# Side-chain choices in a minibinder for an OmpH family protein

Target, an OmpH family outer membrane protein from Chromatiales: MTLPWVGAQAEDYKLGVVNVQALLEKALEISGVPGNLEREFSPRDKKLVAQQAEIQKMEDKLERDTAVMSDEGRRKLERDIQSEKRDLKRASTEFREDVNIRKNELLAKIQKNVMAVIKVVAKDEKFDMIFGEGVVFGAARVDVTKSILGRYREMYGK

Starting minibinder, 87 residues: SETFEEVVEKLLFYLHVELMDTEDDDEDDVQKVFRIMPKVKKAADKGDIEKIKKIFSGADLTDEGRKVADKYLAKFEKAFEEHKKNQ

This is the structural model for those sequences.
Amino acid sequence: MTLPWVGAQAEDYKLGVVNVQALLEKALEISGVPGNLEREFSPRDKKLVAQQAEIQKMEDKLERDTAVMSDEGRRKLERDIQSEKRDLKRASTEFREDVNIRKNELLAKIQKNVMAVIKVVAKDEKFDMIFGEGVVFGAARVDVTKSILGRYREMYGK
Amino acid sequence: SETFEEVVEKLLFYLHVELMDTEDDDEDDVQKVFRIMPKVKKAADKGDIEKIKKIFSGADLTDEGRKVADKYLAKFEKAFEEHKKNQ
């Protein structure tokens, strides 16, 4: 004779899993980060390309005209080429450093926005937990990456 | 709409930035691409996709730099085909 099972109900937790790397990659694209970087840095990049083109002209002149140049003229051109190469290398290094700083700033902003969207989705769809790391396996039905990306696009997309 | 050379110029910027993100401590690929960028822009002004491909194939890039360059070469070709459709 078994007694009826009375009154114990386990709470069902609503859990989600998100691929954070994939979400951040798409969020950067949606937020226009590549376009922002291009608009901000393209003028400096164009100046560096123009400097390289000028150095190439100087190198071509040296190669073409070396047999008819005075020793003094040839040495001056060689010095000018090396000076311009040093200046370009310094400017290129500074450009790389500045681009990387700006990319990290924009990535940090995107990470904050992604976290905000995750919280909005969790509240709206009543998730108790959403896991981003340390997940060995998550079935497709608990993967909320597409749902979060869709909401991100609504909130931050054009 | 954008011209082919305008699209190539934007893609060259993204290629340059992506090369800077490689974890290779050797900055040589960045400088090698820098040296060819004026030639690539000149070829793009003329709509010469085959010359662009030759310029990149002649660059002595590392394996990682070559993977990035090949990714952008595919984008150059896609942009060229879209340009041809709109003529």

The site lay on target helices, spanning Pro34 to Gln56 and Leu88 to Asn100, and mixed hydrophobic side chains with charged and polar ones. The binder approached it with helices 1 and 2. All complexes described here were modeled, and all binding outcomes are predictions drawn from those models, not measurements.

Each variant was built on the baseline, the best design up to that point, and compared with it. Replacements always refer to binder positions.

## Contacts along both binder helices

Y14K+F34Y was computed to be unfavorable, so the starting design remained the baseline. Binder Tyr14, in helix 1, had rested against target Pro34 and Glu38, and binder Phe34, in helix 2, against target Leu48 and Val49. The variant could not be placed reliably on the target. Exchanging one ring for a charged chain and adding a hydroxyl to the other may have disturbed packing, but the two effects could not be separated.

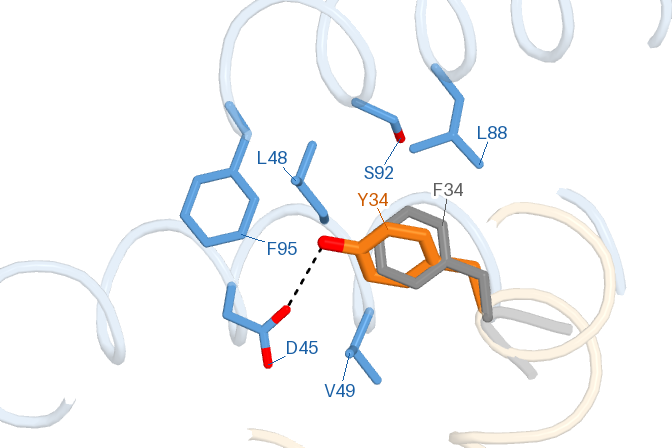
F34Y near target Leu48, Val49 and Phe95, with the old side chain gray, the new one orange and target residues blue. Only one of the repeated predictions is pictured each time, with dashes for its possible hydrogen bonds; the text follows the consensus of the predictions, so the two can differ.

M20A+E27L was predicted to be severely damaging and was dropped. Binder Met20, in helix 1, had packed against target Phe95 and Arg96 and made a backbone hydrogen bond to the latter. Glu27, in helix 2, had no consistent partner. Again the binding arrangement was uncertain. Alanine lacks methionine's reach, so lost packing is a plausible cause, although Leu27 may have contributed.

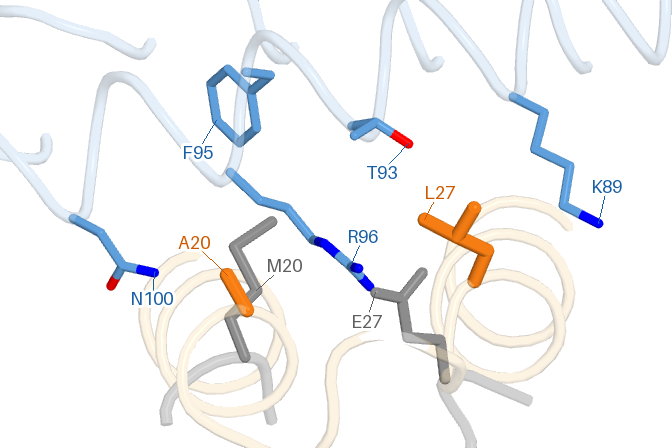
M20A+E27L with target Lys89, Phe95 and Arg96.

The pair V7T+R35K was computed to be favorable and entered the baseline. Neither valine nor threonine at position 7, in helix 1, engaged the target consistently. In helix 2, Arg35 had packed against target Gln52, whereas Lys35 only grazed Gln52 and Gln56. These contacts did not explain the gain.

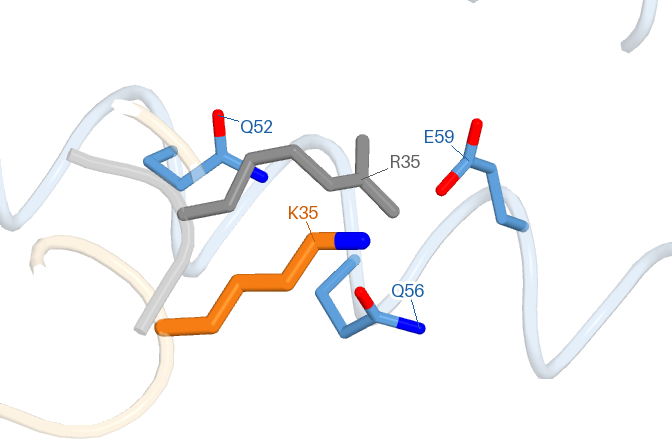
R35K beside target Gln52, Gln56 and Glu59.

## The patch around target Pro34

E9D+Y14F was predicted to be advantageous, and both replacements were carried forward. In helix 1, the shorter Asp9 gave up a marginal contact with target Lys46. Tyr14 had packed on target Pro34 and Glu38 and hydrogen-bonded to the Pro34 backbone, while Phe14 lay against Pro34 and Leu37, nonpolar partners suited to a plain ring. Binder Lys10 also gained contact with target Pro34, and binder Phe13 with target Phe95. The salt bridge from binder Asp21 moved from target Lys103 to Arg96. Neither replacement could be credited alone.

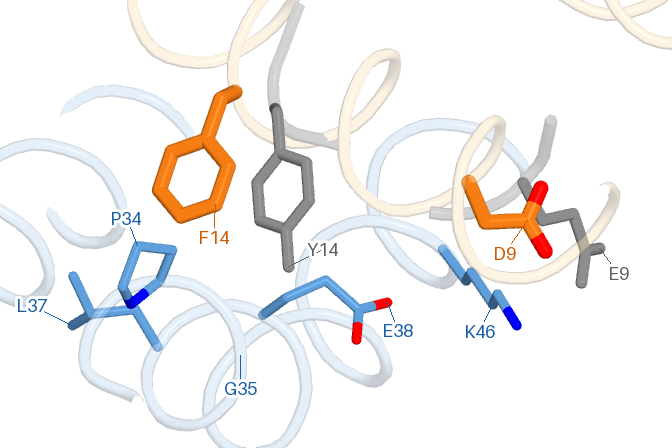
E9D+Y14F with target Pro34, Leu37, Glu38 and Lys46.

For F14H+E27K, the computed outcome was unfavorable, and the baseline stood. Histidine, smaller and more polar than phenylalanine, kept target Pro34 but lost Leu37. Binder Glu27 by now lay against target Arg86 and Lys89, whereas Lys27 found no lasting partner, perhaps because like charges repel. The binder shifted, and its Asp21 and Asp24 lost their salt bridges to target Arg96.

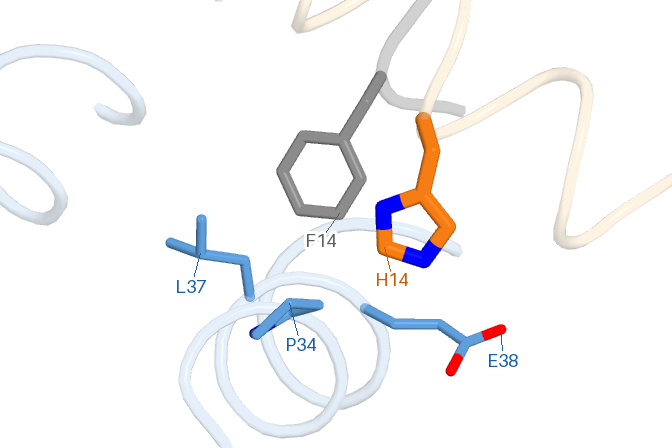
F14H beside target Pro34, Leu37 and Glu38.

F14R+E27V was predicted to be strongly damaging and was discarded. Binder Arg14 formed a salt bridge with target Glu38 but abandoned Pro34 and Leu37, while Val27 lost the contacts of Glu27. As the binder moved, its Phe13 also left target Phe95. The new charge pair apparently could not make up for the losses in packing.

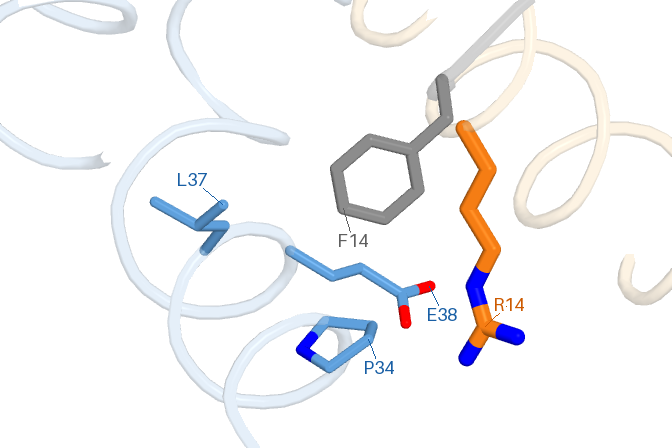
F14R beside target Pro34, Leu37 and Glu38.

## Helix 2, its preceding loop and the middle of helix 1

V30F+K35A, both in helix 2, was predicted to be tolerated, with no gain that would change the baseline. Binder Val30 had packed against target Leu88 and Lys89, but the bulkier Phe30 only skimmed Ser92. Ala35 kept a faint contact with target Gln52, where Lys35 had also brushed Gln56 and Glu59. Although the binder shifted, the result suggested that neither original side chain was indispensable.

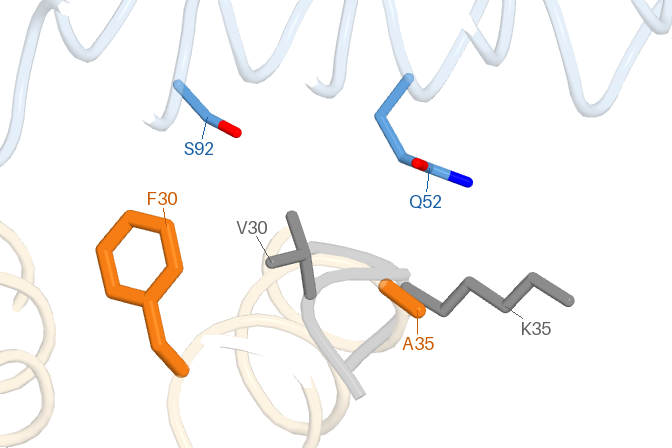
V30F+K35A near target Gln52 and Ser92, with the old binder superimposed on the new pose.

D26N+E27Y was computed to be neutral and was not retained. In the loop, Asn26 lost the slight contact that Asp26 had made with target Lys89. Tyr27 still packed on Lys89, though no longer on Arg86. A ring can lie along lysine's hydrocarbon chain, so packing may have substituted for negative charge here.

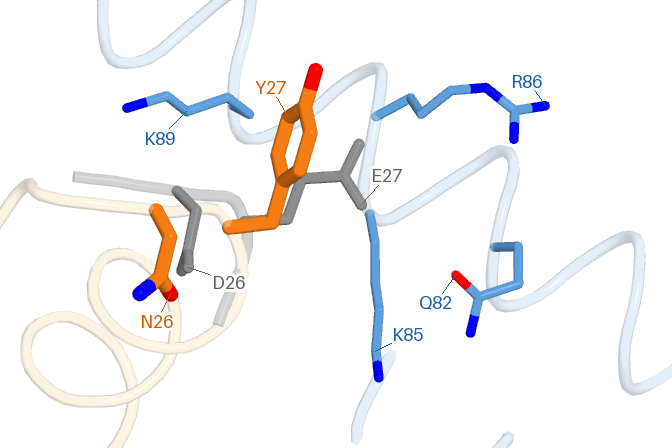
D26N+E27Y with target Lys85, Arg86 and Lys89.

With F13Y+V17I, in helix 1, predicted binding was essentially unchanged, as was the baseline. Binder Phe13 had contacted target Leu37, Glu38, Phe41 and Phe95. In a shifted arrangement, Tyr13 kept Glu38 and Phe41 but exchanged the others for Ser42 and Asp45, more polar company for its hydroxyl. The larger Ile17 packed on target Phe95, which Val17 had only grazed, possibly compensating.

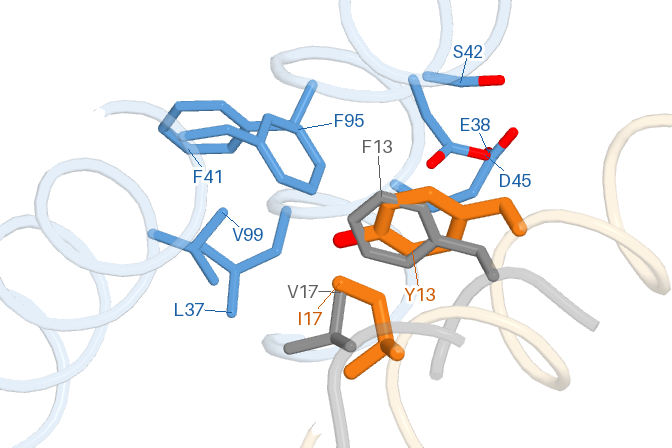
F13Y+V17I among target Leu37, Phe41, Asp45, Phe95 and Val99.

E27D+D28Q, in helix 2, was computed to be unfavorable and was set aside. Asp27 preserved the charge but was shorter, scarcely reaching target Lys89 and losing Arg86. Gln28 gave up the weak contact of Asp28 with target Lys85. Binder Val30 also left target Lys89, and binder Asp24 lost its salt bridge to target Arg96. Reach may therefore matter at position 27, though the charge removed at 28 could also be responsible.

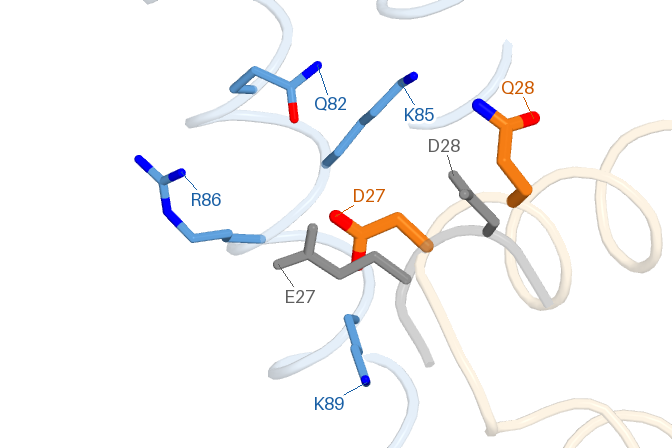
E27D+D28Q with target Lys85, Arg86 and Lys89.

## Around target Arg96, Gln52 and Pro34

The combination D21N+Q31T was predicted to be tolerated but was not adopted. Neutral Asn21, in helix 1, reduced the salt bridge with target Arg96 to a glancing contact. In helix 2, Gln31 had hydrogen-bonded to target Gln52 and packed on Lys85, while the shorter Thr31 simply packed on Gln52. Binder Lys35 and Pro38 gained packing on target Gln52 and Val49, respectively, perhaps offsetting these losses.

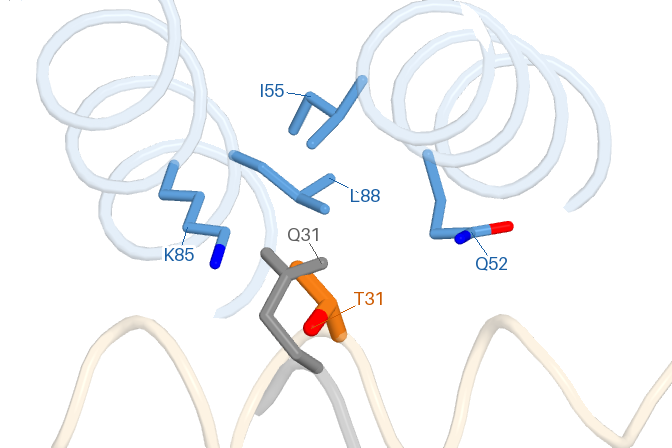
Q31T near target Gln52, Lys85 and Leu88.

F14Y+P38N was computed to make little difference, leaving the baseline in place. Binder Tyr14 preserved the packing on target Pro34 and Leu37 and added a hydrogen bond to the Pro34 backbone. In helix 2, Asn38 lost the light contact of Pro38 with target Val49. Either six-membered ring seemed acceptable at position 14.

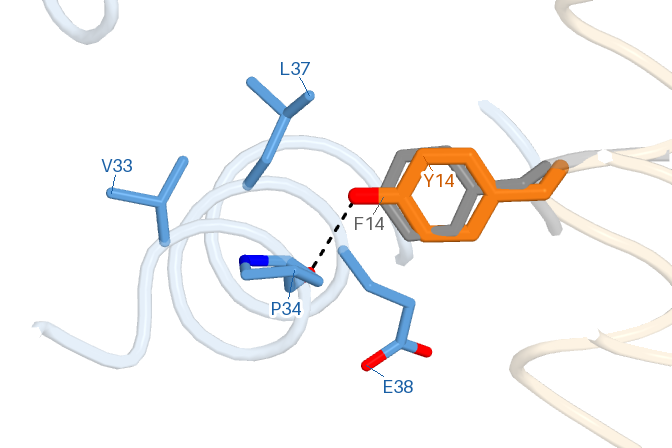
F14Y with target Val33, Pro34, Leu37 and Glu38.

The prediction for V30L+Q31N was likewise neutral, and the pair was not kept. Binder Leu30 retained target Lys89 but lost Leu88. Asn31 packed on target Gln52 without the hydrogen bond made by the longer glutamine. New hydrogen bonds, from binder Lys35 to target Gln56 and from binder Asp25 to target Lys89 through the backbone, may have balanced this.

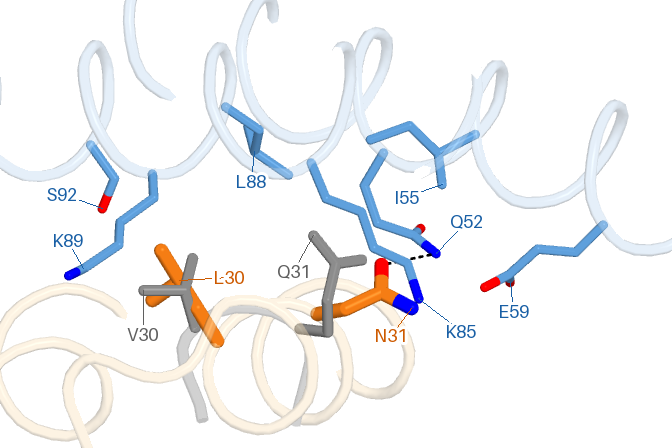
V30L+Q31N with target Gln52, Leu88 and Lys89.

F14Y+D21N was predicted to be tolerated, again without displacing the baseline. Binder Tyr14 packed on target Pro34 and hydrogen-bonded to its backbone but lost Leu37, while Asn21 only brushed target Arg96. This repeated tolerance of tyrosine cautioned against attributing the earlier E9D+Y14F gain simply to removal of the hydroxyl.

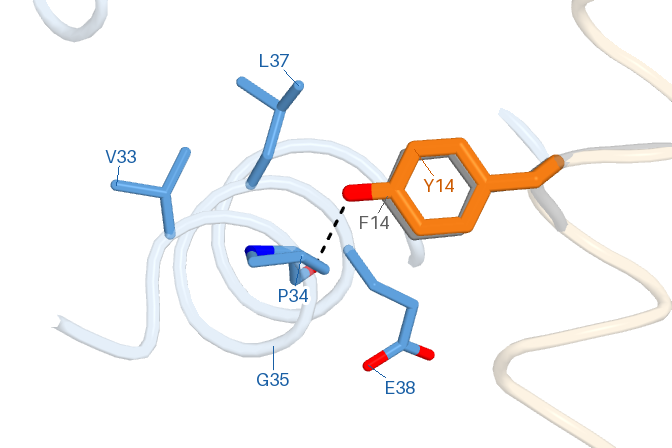
F14Y beside target Pro34, Gly35, Leu37 and Glu38.

D21N+F34R was computed to be favorable and became the baseline. Binder Phe34 had packed among target Leu48, Val49, Gln52, Leu88 and Ser92. Arg34 kept the packing on Gln52 and hydrogen-bonded to both Gln52 and Ser92, as its long chain and guanidinium group allow. Asn21 traded the salt bridge for packing on target Arg96 and a hydrogen bond to Asn100. Binder His16 gained contact with target Leu48, while binder Asp9 came close to the like-charged target Glu38. Since earlier variants carrying D21N were neutral, Arg34 was the likelier source of the gain, but it was never tried alone.

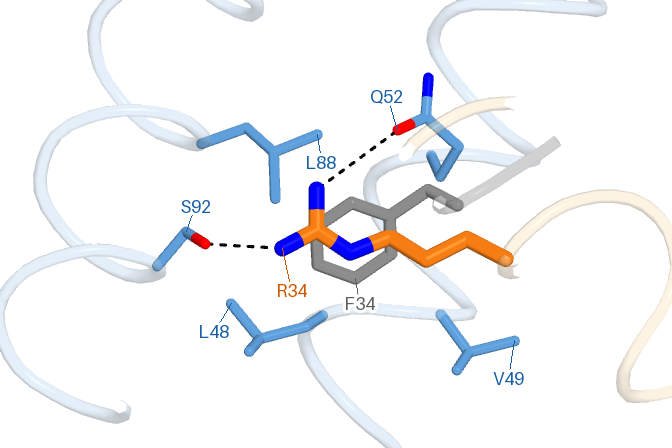
F34R among target Leu48, Val49, Gln52, Leu88 and Ser92.

## What the target wants from a binder

The best design carried V7T+E9D+Y14F+D21N+F34R+R35K. It was predicted to bind far better than the starting design, and its interface was modeled with confidence.

Final sequence: SETFEETVDKLLFFLHVELMNTEDDDEDDVQKVRKIMPKVKKAADKGDIEKIKKIFSGADLTDEGRKVADKYLAKFEKAFEEHKKNQ

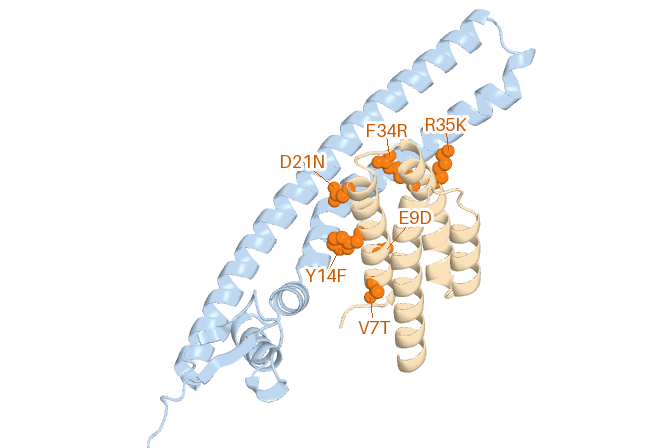
The final complex, with the target pale blue, the binder pale orange and side chains that differ from the start as orange spheres.

Because replacements came in pairs, preferences at single positions remain inferences. On helix 1, the predictions favor a hydrophobic core: phenylalanine or tyrosine at 13 against target Phe41, either ring at 14 against target Pro34, and valine or isoleucine at 17 with methionine at 20 against target Phe95. Around this core, binder His16 hydrogen-bonded to target Asp45, and position 21 accepted aspartate or asparagine near target Arg96.

On helix 2, the predictions favor a side chain at 27 that can pack on target Lys89, as glutamate and tyrosine did, and arginine at 34 to hydrogen-bond with target Gln52 and Ser92. Positions 30, 31, 35 and 38 appeared more permissive.

The predictions argue against lysine, arginine or histidine at 14, alanine at 20, and leucine, valine, lysine or aspartate at 27, although each shared its variant with another change. They also caution against giving up established nonpolar packing for a new salt bridge.